The target is a DUF86 domain-containing protein from Methylobacterium.

Target sequence: MAASRNPLLRLEHIRDEIRALSAATVGVAQADFLESYVLRRTTEHAVLIISEAVRALPIELTSRSPGPPWEDIRGIGNILRHDYYAVDPRVLWNILTTHLPALAPVIDRMIGEIEDQG

Starting minibinder sequence: PSALFRRVRRVLGDEATDDQVRQAAEAYERMVAADREGGNSEMANLSPSEFRSVIRAYARFLLEGQ

Computed backbone of the complex, before any changes:
Amino acid sequence: MAASRNPLLRLEHIRDEIRALSAATVGVAQADFLESYVLRRTTEHAVLIISEAVRALPIELTSRSPGPPWEDIRGIGNILRHDYYAVDPRVLWNILTTHLPALAPVIDRMIGEIEDQG
Amino acid sequence: PSALFRRVRRVLGDEATDDQVRQAAEAYERMVAADREGGNSEMANLSPSEFRSVIRAYARFLLEGQ
């Protein structure tokens, strides 16, 4: 059976994960982030969840919403799972402070578009 | 240049320097080796689209952050 997964549910998971991570890191300085095992692991886990959810989205859906580097986002999860000398914490910081904030409004718009179509 | 180097170059294009292509290729080899040490072949068996995604993610997130 080729029953589709609900794209709206996947998008909501991405949105919620970005928002939760943002709330958990509000006001955190880079130096404190780099020293915090908990914040680094939390950020890694959030990015893994986001990458997996994006991989589960229909390609036609992401193709209609250009701008985000969708292919790159799909690929980062594999790197995080498999590189033992893992992502430099400064890279995680850049994802947290630059890439996720840029992705968030696109996700919100995609959710709104699906909800408007019924 | 190795077959892997050429494959990575095809993904990253002419804008990437030889050093960037080499770094991405070496990162891929490290991930394959790490998988093999753990009894896993996931990275060695990526589909062409998955390989492209991993290489592009490395360049965007890990090389650009340097």

All structures and outcomes described here are computed predictions, and none has been tested experimentally.

## Variant 1: D35E/E42Q/R56K/A57N

Our calculations indicate that D35E/E42Q/R56K/A57N strongly disfavors complex formation relative to the starting design, which remains the current lead. In the lead, binder Asp35 and Glu42 hydrogen-bond to target His82, and Glu42 also pairs with target Arg81. Binder Arg56 forms salt bridges with target Glu71 and Asp72, while binder Ala57 lies against target Asp72, Gly75 and Ile76. The variant cannot be placed reliably on the target, and no single mutation can be blamed.

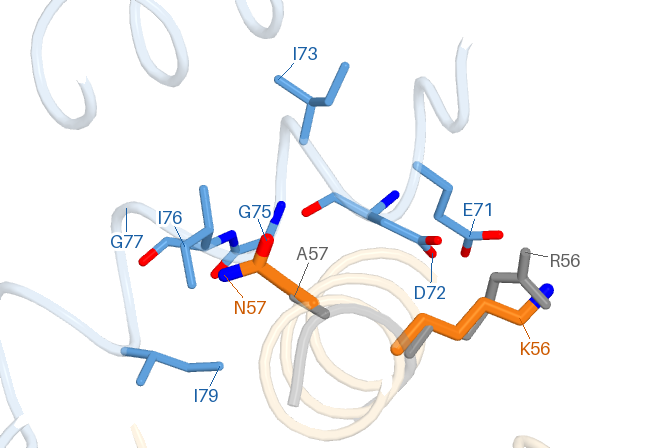
A57N and R56K overlaid on the lead's pose near target Glu71, Asp72, Gly75 and Ile76, with old side chains in gray, new ones in orange and target residues in blue. Only one of the repeated predictions is pictured each time, with dashes for its possible hydrogen bonds; the text goes by what most predictions agree on, which may be fewer bonds.

## Variant 2: R56E

The R56E variant is predicted to bind far worse than the current lead and is discarded. Arg56, on binder helix 4, pairs with target Glu71 and Asp72. Glutamate would put a negative charge beside these carboxylates, so repulsion probably replaces attraction, although no dependable model of the complex emerges to show it.

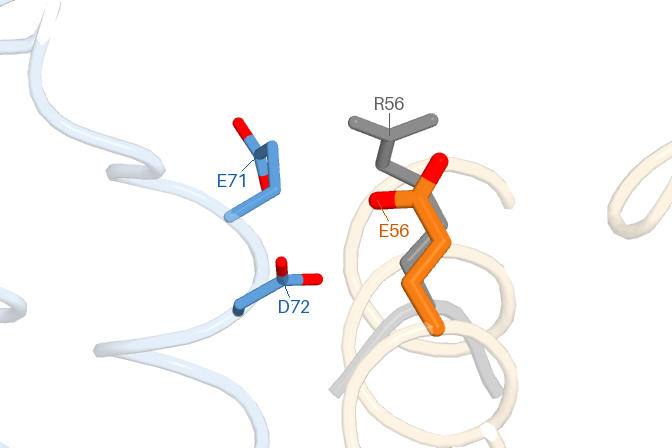
R56E with target Glu71 and Asp72.

## Variant 3: F61Q

The binder bearing F61Q is expected to stick to the target much less well than the current lead. Phe61, also on binder helix 4, rests against target Asp72, Ile76, Ile95 and His99. The variant's binding mode is uncertain, but a flexible, polar amide is presumably a poor substitute for an aromatic ring beside the isoleucines. Phe61 is retained.

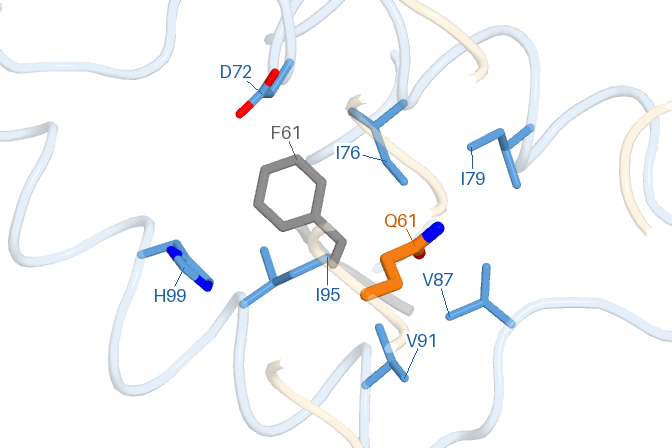
F61Q overlaid on the lead's pose among target Asp72, Ile76, Ile95 and His99.

## Variant 4: R30Y

In the modelling, the binder bearing R30Y falls far short of the current lead and is set aside. Arg30, on binder helix 2, forms a salt bridge with Asp83 in a target loop. Tyrosine can donate a hydrogen bond but has no positive charge, which may explain why no convincing bound arrangement is found.

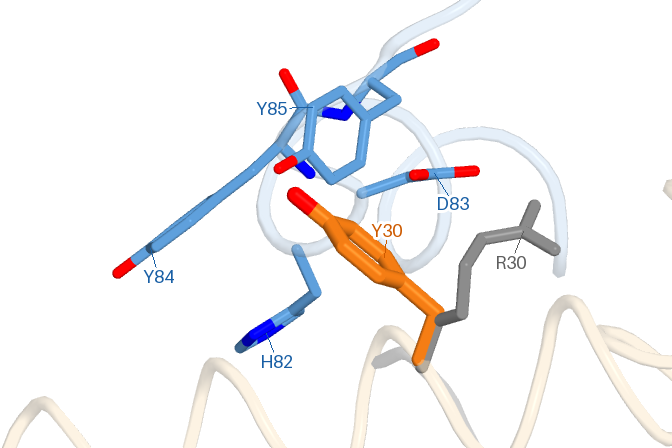
R30Y superimposed on the lead's pose near target His82, Asp83 and Tyr84.

## Variant 5: V54Y

The calculations suggest that V54Y disfavors complex formation, so the current lead stands. Val54, on binder helix 4, fits against target Asn78 and Ile79. Tyrosine may be too bulky for this space between helices, but the variant's placement is too doubtful to establish its contacts.

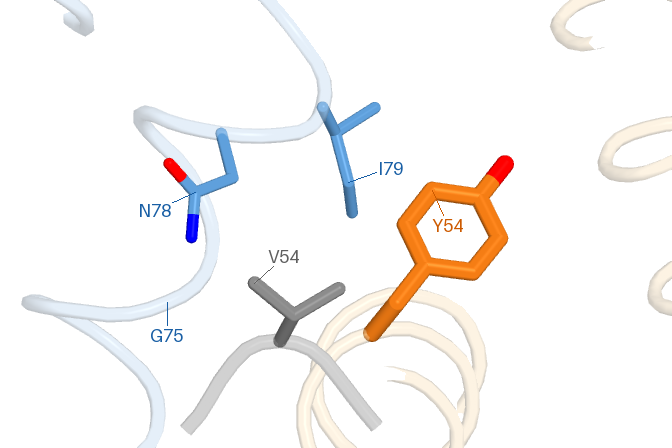
V54Y with target Gly75, Asn78 and Ile79.

## Variant 6: M43S/R52P/R56N/A57L

The M43S/R52P/R56N/A57L variant is computed to bind far worse than the current lead and is dropped. The mutations remove binder Met43, which touches target His82, and binder Arg52 and Arg56, which engage the acidic patch at target Glu71 and Asp72. Proline could also distort helix 4, and leucine could crowd the site of binder Ala57. No reliable complex is obtained, and these effects cannot be separated.

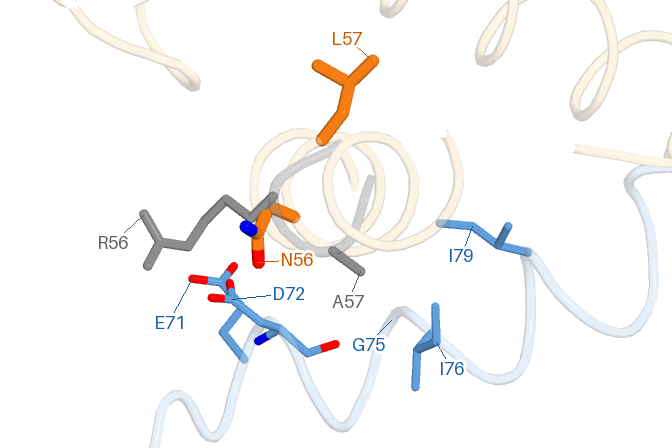
A57L and R56N overlaid on the lead's pose beside target Glu71, Asp72, Gly75 and Ile76.

## Variant 7: M31A/M43L/R56F/R60S

With M31A/M43L/R56F/R60S, the binder is predicted to hold the target far more weakly than the current lead, which is kept. In the lead, binder Met31 lies across target Ile79, His82 and Asp83, and binder Met43 also meets that histidine. Binder Arg60 touches target Pro69 and pairs with target Asp72. The new contacts are unresolved, but losing the charges of Arg56 and Arg60 and the reach of Met31 could all contribute.

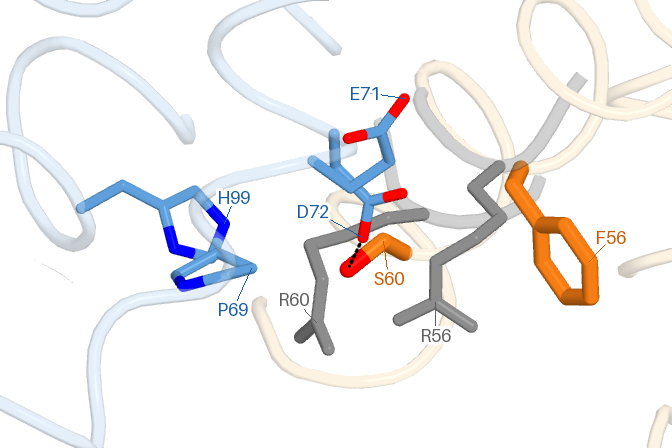
R60S and R56F with target Pro69, Glu71, Asp72 and His99.

## Variant 8: D35H/E42I/S53R/Y58F

The binder bearing D35H/E42I/S53R/Y58F greatly underperforms the current lead in the predictions and is not carried forward. It lacks the carboxylates through which binder Asp35 and Glu42 engage target His82. It also enlarges binder Ser53, next to target Glu71, and removes the hydroxyl of binder Tyr58, next to target Ile79. Lost polar contacts are a plausible cause, though the mutations are not isolated and the variant has no well-defined position on the target.

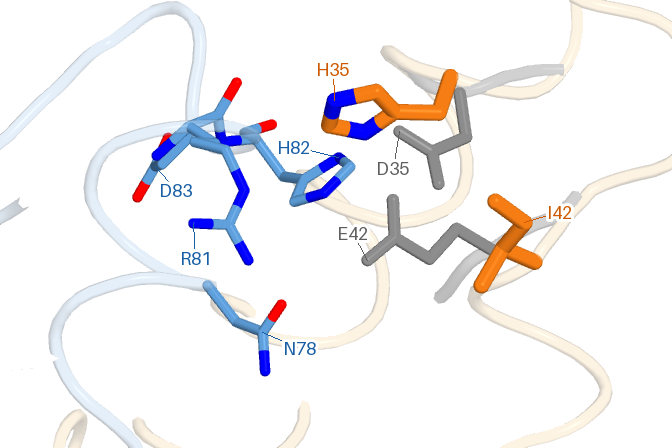
D35H and E42I superimposed on the lead's pose near target Asn78, Arg81, His82 and Asp83.

## Variant 9: F61E

Our calculations indicate that F61E strongly disfavors complex formation, leaving the current lead unchanged. Glutamate would bring a charge to the site where the binder's ring covers target Ile76 and Ile95, and it might also repel target Asp72. As with F61Q, no trustworthy complex results, suggesting that this position needs a large nonpolar side chain.

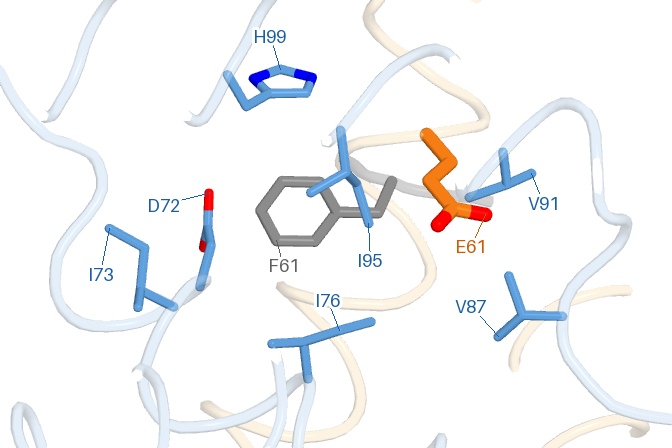
F61E overlaid on the lead's pose among target Asp72, Ile76, Ile95 and His99.

## Variant 10: A57G

The A57G variant is predicted to bind far better and becomes the current lead. Whereas binder Ala57 sits against target Asp72, Gly75 and Ile76, glycine only grazes target Asp72 and Ile79. Elsewhere, binder Arg56 now packs against target Asp72, and binder Glu64 gains a hydrogen bond to target His99. The contacts at position 57 do not explain the gain, but removing the methyl group may let helix 4 settle differently in this particular sequence.

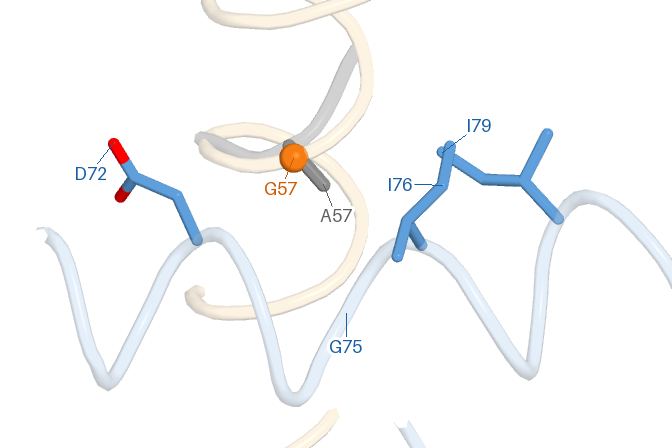
A57G with target Asp72, Gly75, Ile76 and Ile79.

## Variant 11: R52Q

The binder bearing R52Q is expected to stick less well than the current lead, so Arg52 stays. On binder helix 4, glutamine still lies against target Glu71, but a hydrogen bond replaces the salt bridge. Packing is also lost between binder Ala34 and target Tyr84, and between binder Arg56 and target Asp72. The acidic patch appears to prefer a charged partner to a merely polar one.

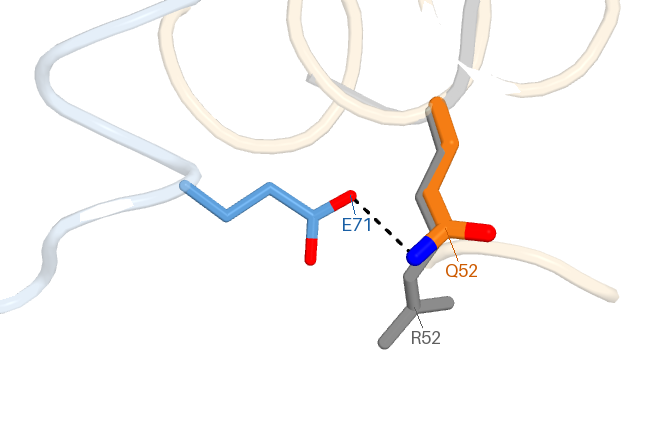
R52Q with target Glu71.

## Variant 12: L62F

The binder bearing L62F outperforms the current lead in the modelling and replaces it, carrying A57G along. Leu62, near the end of binder helix 4, contacts target Ile79 and Val91. Phenylalanine keeps these partners and also reaches target Ile76 and Val87. Fuller coverage of this hydrophobic surface probably accounts for the improvement.

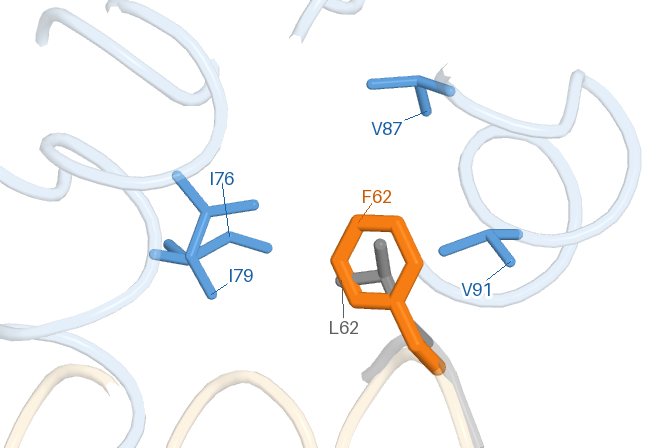
L62F with target Ile76, Ile79, Val87 and Val91.

## Variant 13: L4A/A34S/G57A/F62V

By our calculations, L4A/A34S/G57A/F62V disfavors complex formation, and the current lead is retained. Binder Val62 only brushes target Val91, giving up the broad contact of phenylalanine, and binder Glu64 loses its hydrogen bonds to target Asn94 and His99. Binder Ala57 regains its original contacts, and binder Ser53 meets target Glu71. Binder positions 4 and 34 have little or no target contact before or after. The smaller residue at 62 is a likely cause, though it is not tested alone.

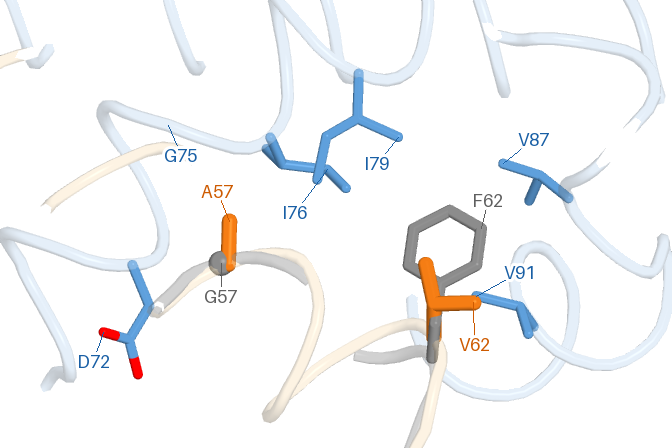
F62V and G57A with target Asp72, Gly75, Ile76, Ile79, Val87 and Val91.

## Variant 14: A34H/G38L/S49E/G57A

The A34H/G38L/S49E/G57A variant is predicted to bind better and becomes the current lead, with Phe62 retained. Binder Ala57 again fits against target Asp72, Gly75 and Ile76, and binder Arg30 gains packing against target Asp83. Like the residues they replace, binder His34 and Glu49 only skim target His82 and Glu71, respectively, and binder Leu38 makes no persistent contact. Because glycine was strongly preferred at 57 when tested alone, the gain cannot simply be assigned to alanine, and its source remains unclear.

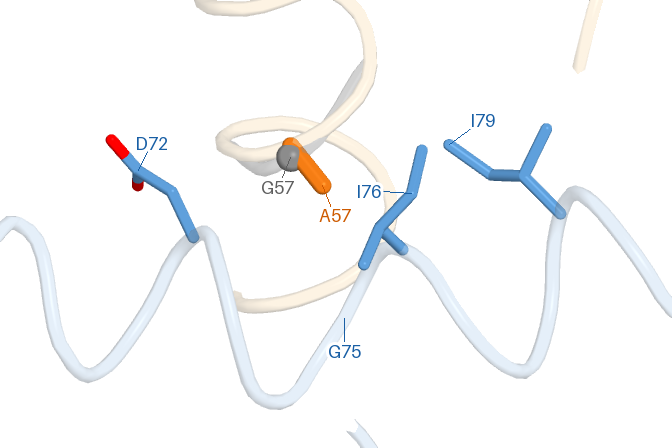
G57A with target Asp72, Gly75, Ile76 and Ile79.

## Variant 15: D35R

With D35R, the binder is expected to hold the target far less well than the current lead, and the mutation is rejected. Arg35, on binder helix 2, touches and hydrogen-bonds to target His82 just as aspartate does. However, Glu42 and Met43 on binder helix 3 lose their packing against that histidine. The longer, positive side chain may therefore disturb its neighbors while preserving its own contact.

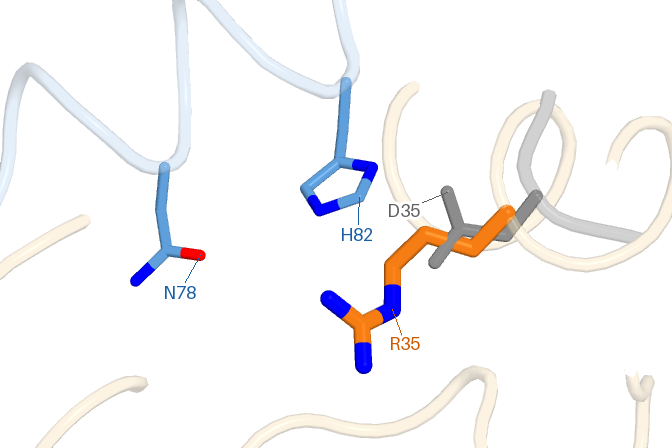
D35R with target Asn78 and His82.

## Variant 16: R52N/Y58W/R60A/F61L

The binder bearing R52N/Y58W/R60A/F61L performs far below the current lead in the predictions and is not adopted. The mutations remove the arginines at binder positions 52 and 60, which pair with target Glu71 and Asp72, and enlarge binder Tyr58 beside target Ile79. They also replace the ring of binder Phe61, whose partners include target Ile73, Ile76 and Ile95. Both charge pairing and hydrophobic fit may suffer, but the bound structure is too uncertain to tell.

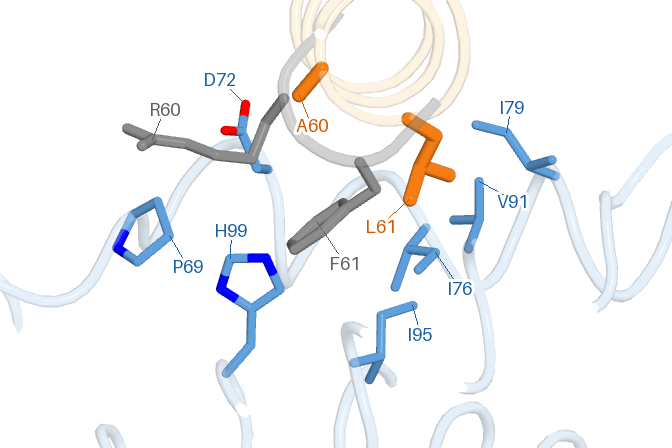
F61L and R60A with target Pro69, Asp72, Ile76, Ile95 and His99.

## The final design and the target's preferences

The best design overall is variant 14, which differs from the start by A34H/G38L/S49E/L62F. It is predicted to bind far better than the starting design, and its interface is modelled with confidence.

Final sequence: PSALFRRVRRVLGDEATDDQVRQAAEAYERMVAHDRELGNSEMANLSPEEFRSVIRAYARFFLEGQ

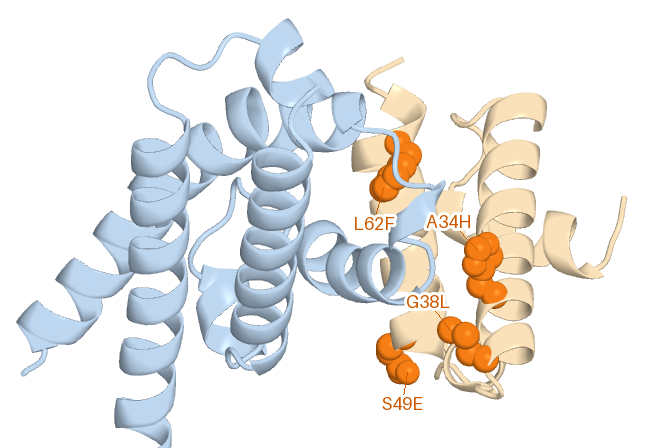
The whole final complex, with the target in pale blue, the binder in pale orange and side chains that differ from the start as orange spheres.

The predictions favor a binder whose helix 4 combines positive charge with hydrophobic bulk. Binder Arg52, Arg56 and Arg60 complement target Glu71 and Asp72, with single mutations supporting the first two. Binder Phe61 and Phe62 cover the nonpolar surface formed by target Ile73, Ile76, Ile79, Val87, Val91 and Ile95, with binder Tyr58 alongside. Where the helices approach closely, compact residues are favored: valine at binder position 54, and glycine or alanine at 57, with the choice perhaps depending on the surrounding sequence.

At a second site, the favored designs surround target His82 with binder Met31, Asp35, Glu42 and Met43, and pair target Asp83 with binder Arg30. In the binder, the predictions argue against tyrosine at 30 or 54, arginine at 35, neutralizing or reversing the charges that face the acidic patch, polar side chains at 61 and, less certainly, a small side chain at 62.